Student: A tryptophan lies on a strand at this site, among helices and a glycine-rich loop. The target is a virulence factor domain-containing protein from Pseudomonadota, and the binder is an antibody Fv.

The target sequence is: MAALTIVSWRGIPAQVIVKQGRKSAKVLLSPRFQHAIDRAAMRAGKGGSEAYMADWQRGAPRECGDDLQAEAEAEAARIEARFDDEALKRLVRQKGLACPA

The starting Fv is: VH: QVQLVQSGAEVKKPGSSVKVSCKASGYSDLLNIIHWVRQAPGQGLEWIGVIFEESGETAYNQKFKGRATITADKSTSTAYMELSSLRSEDTAVYYCARVGFDISTLTHTPEVWGQGTLVTVSS VL: QIQLTQSPSSLSASVGDRVTITCSASSSVYSVYWYQQKPGKAPKAWIYKTSNLESGVPSRFSGSGSGTDYTLTISSLQPEDFATYYCQQQYDEPHTFGGGTKVEIK

Modelled complex:
Amino acid sequence: MAALTIVSWRGIPAQVIVKQGRKSAKVLLSPRFQHAIDRAAMRAGKGGSEAYMADWQRGAPRECGDDLQAEAEAEAARIEARFDDEALKRLVRQKGLACPA
Amino acid sequence: QVQLVQSGAEVKKPGSSVKVSCKASGYSDLLNIIHWVRQAPGQGLEWIGVIFEESGETAYNQKFKGRATITADKSTSTAYMELSSLRSEDTAVYYCARVGFDISTLTHTPEVWGQGTLVTVSS
Amino acid sequence: QIQLTQSPSSLSASVGDRVTITCSASSSVYSVYWYQQKPGKAPKAWIYKTSNLESGVPSRFSGSGSGTDYTLTISSLQPEDFATYYCQQQYDEPHTFGGGTKVEIK
């Protein structure tokens, strides 16, 4: 059974991983996502610290089809469309937190 | 496996600047997060600052803010640390170090250090 | 900023001795990192997150502690263990190091 997981720093996605047994496919999101993560981390005062590393997380796995690369690419495209530049700017302002306190 | 290779030793006059390079090579080969640390002769270790390679975002120890500039060139996998207005107390070995963390697995990997660059500031 | 005080600054010990080095933080940190440095060489990562040995570090080394007080212990000192050991906190910027503990052969 193939499983899809999104790896994120706080609320900002970075890559999509699809695994089935020993096989896997990974798709990195476009550079603007990592740029947003870096800016959010610096805004949070966590640049390159233990606290920064602790906020990386793996989302709950979701069942998906058997074409691992295609499943990873499809989810990455959906994430790219969902997180436009303004959404990422908002997340940076909120220090990567999806719901501001 | 990632290796960090630093530029060679330098002798500088007070008031001048020095720019030390740190090139990543080997496995995966991109700089992600590079820290700079120095060690004066016979002394302990002192953190200078950090750069995120992808974005160029930096943070500095306040002691060096205004004098230290950390940059990166993604196309050559090289980070730089420049220190201006040099004084004799800036004589030290300068090290770069790469963060040891695998984002794909969220697991620790060994921290990698460059070999060090001796900067001597002589009157 | 968070200051780390290592004790002792130096010690002299014989092969086979049990050696304990302490690292005390000026405010609470969640863990510390230990480095071994031999003369003329770069520091080498030794223990991460207080108690986890880096790959290749002998099992005679251990780390422990919490809050402000941390230790590195060598259960039976070996000739290759003579070096200077540094603790570091990565909890808050600037990242700071202890002053080092030089372990010498008696």
């Amino acid at each position: 059974m193939a499983a899809l997981t999104i790896v994120s720093w706080r609320g900002i996605p970075a890559q999509v991983i699809v695994k089935q047994g020993r096989k896997s496919a990974k798709v990195l999101l476009s550079p603007r996502f990592q740029h947003a993560i870096d800016r959010a981390a610096m805004r949070a005062g966590k640049g390159g610290s233990e606290a920064y590393m602790a906020d990386w997380q793996r989302g709950a796995p979701r069942e998906c089809g058997d074409d691992l690369q295609a499943e990873a690419e499809a989810e990455a495209a959906r994430i790219e469309a969902r997180f436009d530049d303004e959404a990422l700017k908002r997340l940076v302002r909120q220090k990567g937190l999806a719901c501001p306190a | 496996q990632v290796q960090l290779v630093q530029s060679g030793a330098e002798v500088k006059k007070p008031g001048s600047s020095v720019k030390v390079s740190c090139k990543a090579s080997g496995y995966s080969d991109l700089l992600n997060i590079i820290h700079w640390v120095r060690q004066a002769p016979g002394q302990g270790l002192e953190w200078i600052g950090v750069i995120f390679e992808e974005s160029g975002e930096t943070a500095y120890n306040q002691k060096f803010k205004g004098r230290a500039t950390i940059t990166a060139d993604k196309s050559t996998s090289t980070a730089y640390m420049e220190l201006s207005s040099l004084r004799s107390e800036d004589t030290a070995v300068y090290y770069c170090a790469r963060v040891g963390f695998d984002i794909s697995t969220l697991t620790h990997t060994p921290e990698v250090w460059g070999q060090g660059t001796l900067v001597t500031v002589s009157s | 900023q968070i200051q780390l005080t290592q004790s002792p600054s130096s010690l002299s010990a014989s092969v086979g001795d049990r050696v304990t080095i302490t690292c005390s933080a000026s405010s609470s940190v969640y863990s510390v990192y230990w480095y071994q440095q031999k003369p003329g060489k770069a520091p080498k990562a030794w223990i991460y997150k207080t108690s986890n040995l880096e790959s290749g570090v002998p099992s005679r080394f251990s780390g422990s502690g919490s809050g402000t007080d941390y230790t590195l212990t060598i259960s039976s000192l070996q000739p290759e263990d003579f070096a200077t050991y540094y603790c570091q906190q990565q909890y808050d910027e600037p990242h700071t190091f202890g002053g080092g503990t030089k372990v010498e052969i008696k």

How should I read the substitutions?

Tutor: Every structure and every effect on binding here comes from a model's prediction, with nothing measured. H: and L: mark the binder's heavy and light chains, and target residues have no prefix. Numbering is sequential along each chain.

Student: What does H:E57W do in CDR-H2?

Tutor: It is predicted to be strongly deleterious. The glutamate lies against helix residues D38, R39 and M42, forming a salt bridge with R39. Tryptophan keeps only M42 of these and reaches G47, while neighbouring binder residues lose contacts, including a backbone hydrogen bond from H:E54 to the target's H35. Its bulk may unsettle the loop.

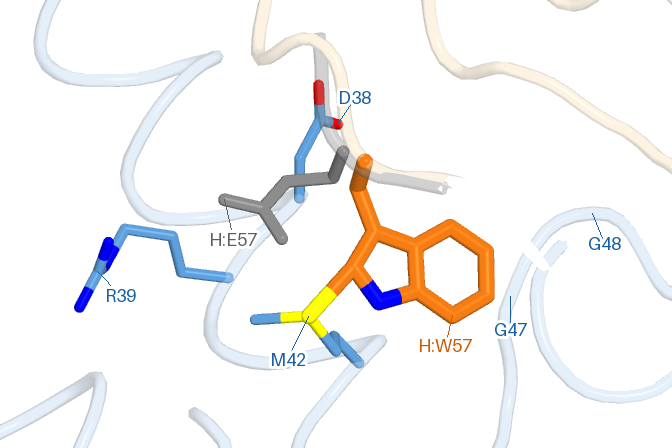
H:E57W is shown near D38, R39, M42 and G47, with the old side chain gray, the new one orange and target residues blue. Only one of the repeated predictions is pictured each time, with dashes for its possible hydrogen bonds; the description keeps to bonds found in a majority of the models.

Student: And H:T105Y, in CDR-H3?

Tutor: It is predicted to be neutral. A backbone hydrogen bond to R58 goes, and tyrosine only grazes K19 and R58, so this position seems to contribute little. The parent sequence stays as it is.

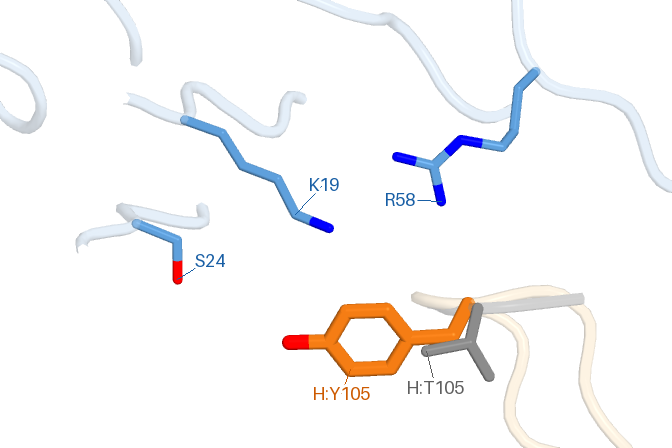
H:T105Y is shown with K19, S24 and R58.

Student: How does H:F101E fare in the same loop?

Tutor: Predicted binding is weaker. Phenylalanine rests against both M53 and W56, whereas glutamate touches only M53. A charged group is probably a poor replacement for a ring on this nonpolar patch.

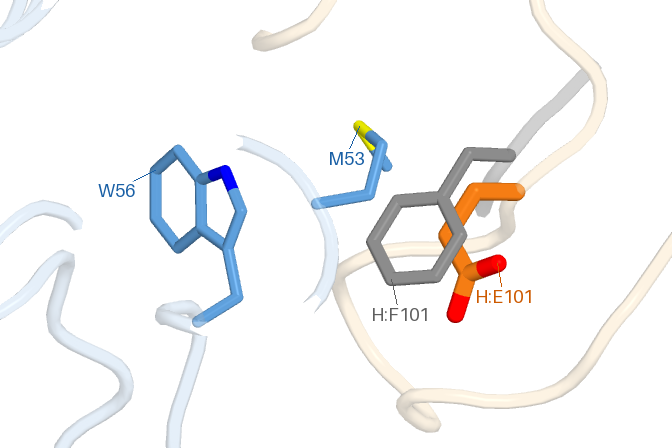
H:F101E is shown beside M53 and W56.

Student: What about H:F52W, back in CDR-H2?

Tutor: The calculation strongly disfavors it. Phenylalanine sits among D38, M42, G47, G48 and Y52. Tryptophan loses G48 and Y52, and a new contact between H:L31 and W56 does not compensate. The larger ring may fit poorly between helix and loop.

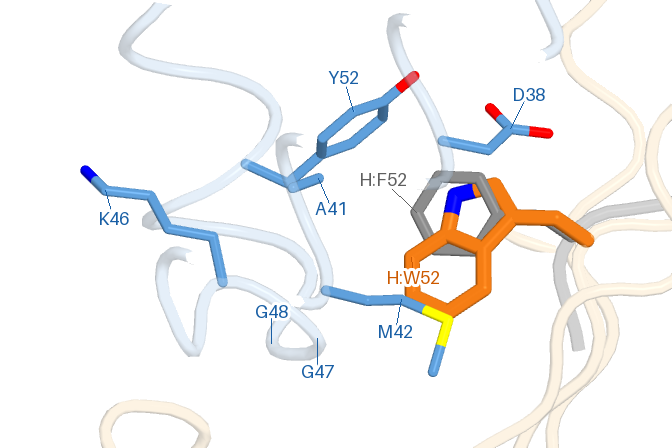
H:F52W is shown among D38, M42, G47, G48 and Y52.

Student: And H:F52L?

Tutor: It is predicted to bind better, and this variant becomes the parent sequence. Leucine keeps D38 and M42 but gives up the ring's other contacts. Elsewhere, H:L31 gains packing with W56, H:I103 with Q15 and H:S104 with K26, although L:Q90 loses its backbone hydrogen bond with E50. A smaller nonpolar side chain may let the other heavy-chain loops settle against the target.

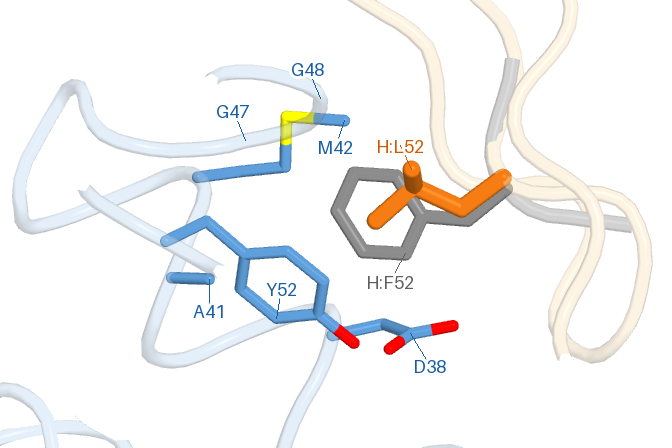
H:F52L is shown among D38, M42, G47, G48 and Y52.

Student: What happens with H:I33P in CDR-H1?

Tutor: That variant is much less likely to bind, by the model. Proline touches G48 and Y52 just as isoleucine does, but the packing gained in the previous step disappears. Proline restricts the backbone and lacks an amide hydrogen, so it may alter how the loops sit.

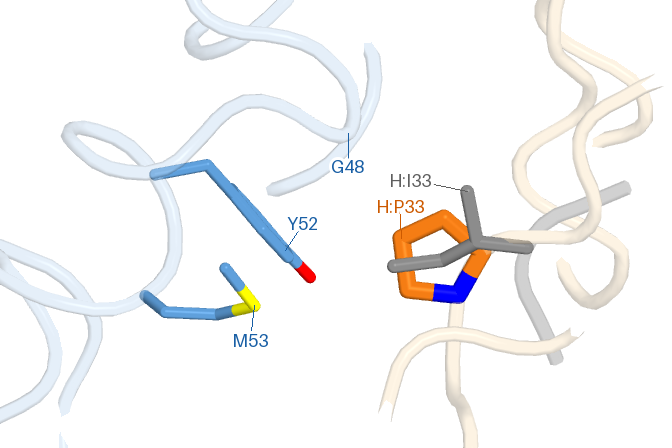
H:I33P is shown with G48, Y52 and M53.

Student: How about H:E57L?

Tutor: Predicted binding is about the same, so glutamate stays. Leucine cannot form the salt bridge, yet still lies along D38, R39 and M42. Taken with the tryptophan result, this suggests that fitting the helix surface matters more here than charge.

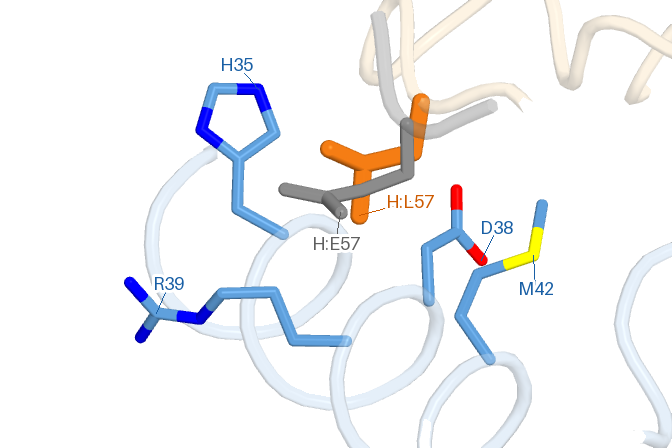
H:E57L is shown beside the target's H35, D38, R39 and M42.

Student: What does H:L52P do?

Tutor: It is predicted to bind far worse. Proline retains D38 but loses M42. In addition, H:H35 loses its hydrogen bond to the G48 backbone, and L:H95 no longer rests on S49. Both a shorter reach and a constrained backbone could contribute.

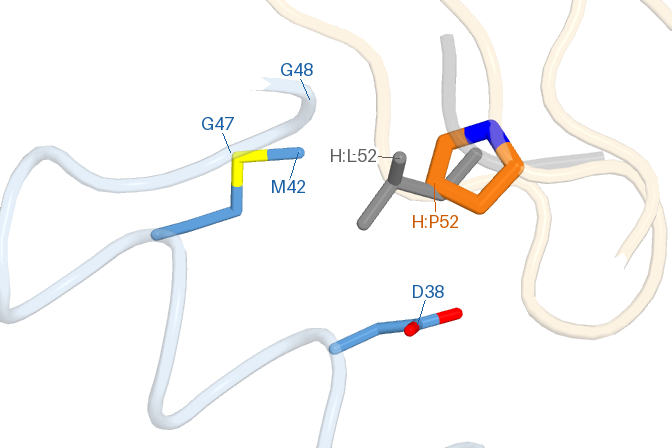
H:L52P is shown with D38, M42, G47 and G48.

Student: And H:V50Y, at the start of CDR-H2?

Tutor: It is disfavored by the calculation. Valine only brushes G47 and G48, while tyrosine presses against both and M42, and hydrogen bonds to the G47 backbone. However, the hydrogen bonds from H:H35 to G48 and from H:S104 to Q15 disappear, as does the contact of H:A59 with M42. The ring appears to gain its contacts at the expense of existing ones.

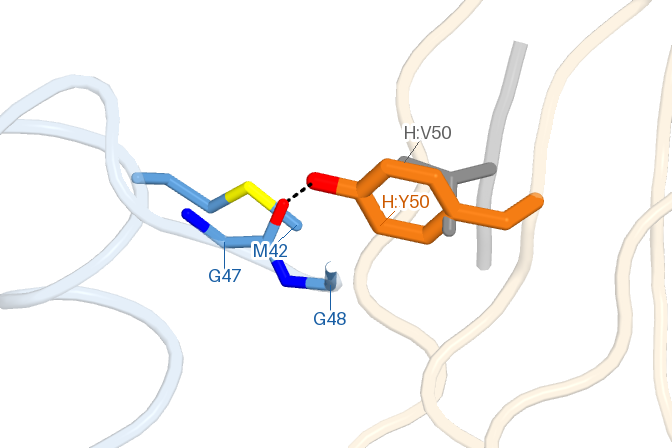
H:V50Y is shown near M42, G47 and G48.

Student: What about H:T58E, further along that loop?

Tutor: This step is predicted to be neutral and is not carried forward. Either side chain only skims M42, so the position is probably too peripheral for the added charge to matter.

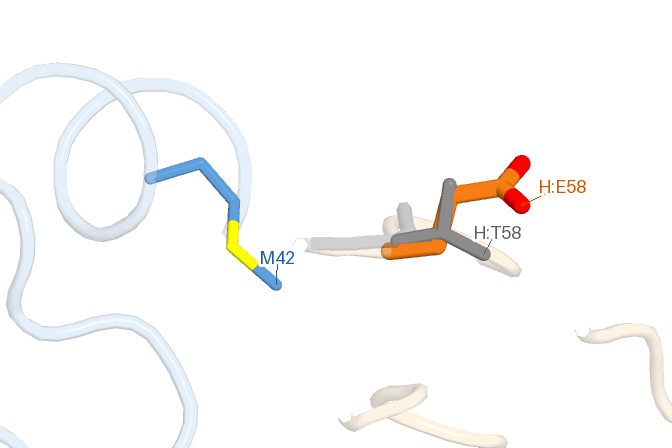
H:T58E is shown beside M42.

Student: How does H:L52H fare?

Tutor: Predicted binding is much weaker. Histidine keeps D38 and M42, adds G47 and Y52, and hydrogen bonds to D38 and the G47 backbone. Meanwhile, H:L31 trades Q34 for Y52, H:I33 loses G48, and H:I103 loses Q15. Burying a polar ring may cost more than its hydrogen bonds repay. Leucine remains the favored residue among those tried here.

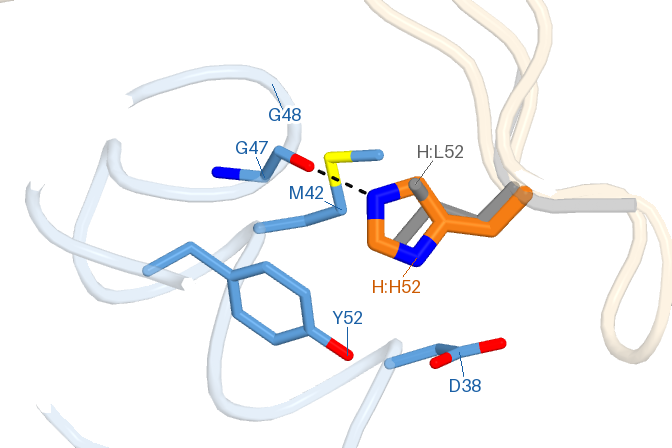
H:L52H is shown among D38, M42, G47, G48 and Y52.

Student: What does H:L106Y do in CDR-H3?

Tutor: It is predicted to be strongly deleterious. Tyrosine preserves leucine's packing on strand residues W56, Q57 and R58, reaches V7, and hydrogen bonds to the backbone of Q57 and R58. Only the packing of H:S104 against K26 is lost, so the contacts do not explain so large a drop.

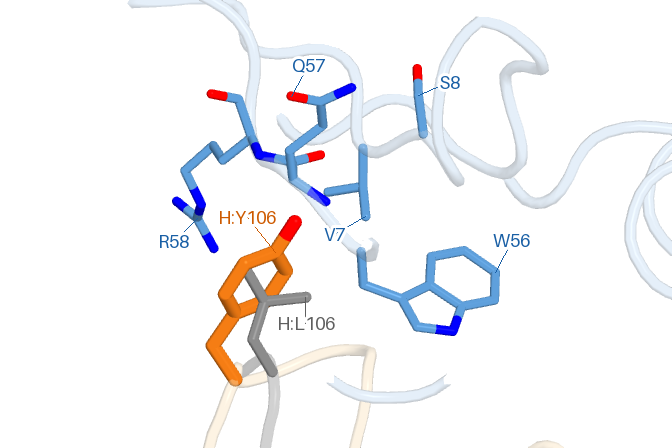
H:L106Y is shown with V7, W56, Q57 and R58.

Student: And nearby H:S104W?

Tutor: It is predicted to bind worse. Serine hydrogen bonds to Q15, touches K26 and bonds through its backbone to R58. Tryptophan lies against K26 and L28 but makes neither hydrogen bond. This spot seems to suit a small polar residue.

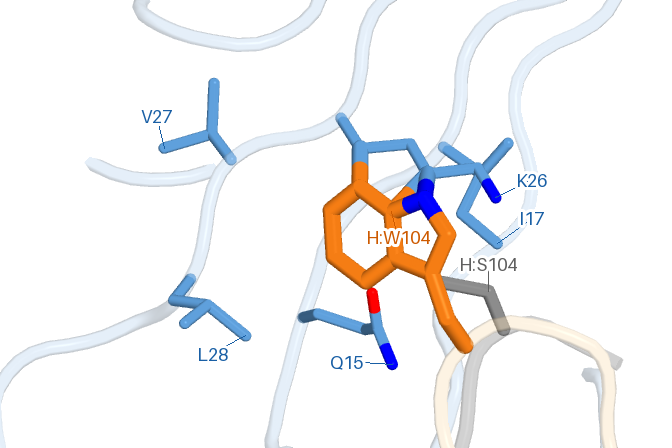
H:S104W is shown near Q15, I17, K26 and L28.

Student: What about H:H108E, also in CDR-H3?

Tutor: It is predicted to be beneficial and joins H:F52L in the parent sequence. Histidine and glutamate both rest against M53. Elsewhere, L:Q90 regains its backbone hydrogen bond with E50, while H:S104 loses its bond to Q15. The light chain may sit a little better, but this exchange does not clearly account for the gain.

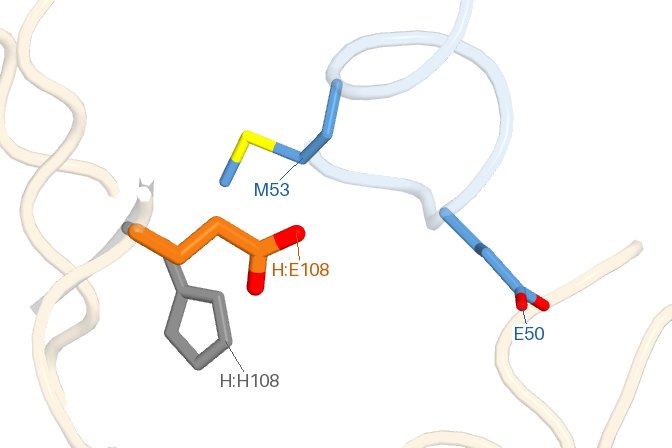
H:H108E is shown beside E50 and M53.

Student: How does L:H95L fare in CDR-L3?

Tutor: Predicted binding is essentially unchanged, so histidine stays. The contact shifts from S49 to G48, and new hydrogen bonds link H:H35 to S49 and L:Q90 to the E50 backbone. Against that, H:I33 loses M53, and H:E57 and H:A59 lose M42. The gains and losses plausibly cancel.

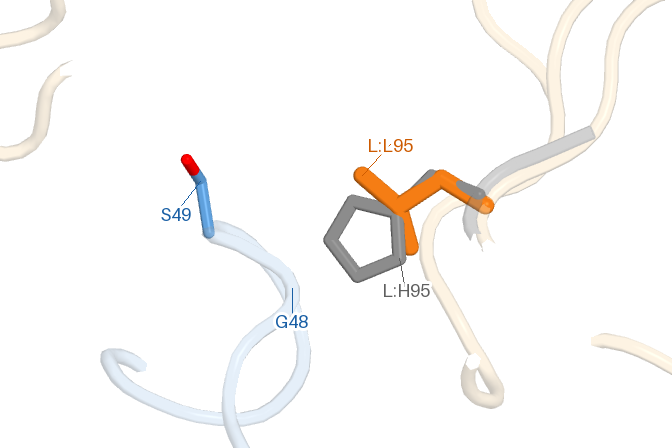
L:H95L is shown with G48 and S49.

Student: Which variant ranks highest overall?

Tutor: H:F52L/H:H108E, which is predicted to bind far better than the start, with a confidently modelled interface.

Its sequence is: VH: QVQLVQSGAEVKKPGSSVKVSCKASGYSDLLNIIHWVRQAPGQGLEWIGVILEESGETAYNQKFKGRATITADKSTSTAYMELSSLRSEDTAVYYCARVGFDISTLTETPEVWGQGTLVTVSS VL: QIQLTQSPSSLSASVGDRVTITCSASSSVYSVYWYQQKPGKAPKAWIYKTSNLESGVPSRFSGSGSGTDYTLTISSLQPEDFATYYCQQQYDEPHTFGGGTKVEIK

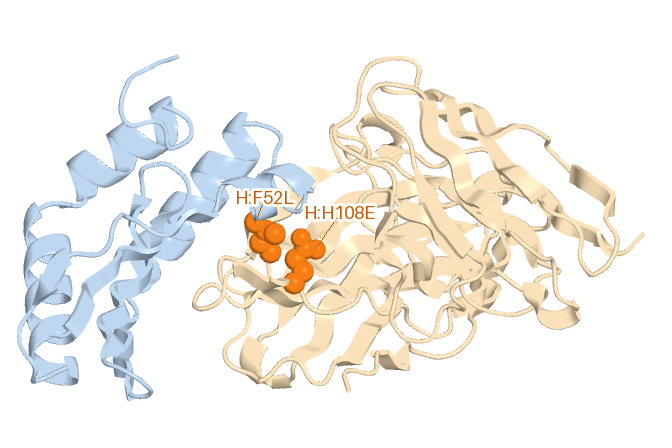
The whole final complex is shown with the target pale blue, the binder pale orange and the H:F52L/H:H108E side chains as orange spheres.

Student: So what does this target want from a binder?

Tutor: On the helix bearing D38, R39 and M42, the predictions favor medium-sized side chains: leucine at H:52, and glutamate or leucine at H:57. Around M53 and W56, they favor keeping the nonpolar H:F101 and H:L106, with glutamate preferred to histidine at H:108. Near K26, they favor the small, polar H:S104. The final model also has H:S55 hydrogen bonding to D38 and light-chain residues surrounding E50, though no substitution tests these.

The predictions disfavor proline at H:33 or H:52, histidine at H:52, glutamate at H:101, and the bulky aromatics tried at H:50, H:52, H:57, H:104 and H:106. Extra contacts at one residue are a poor guide here, so judge each substitution by how the whole interface responds.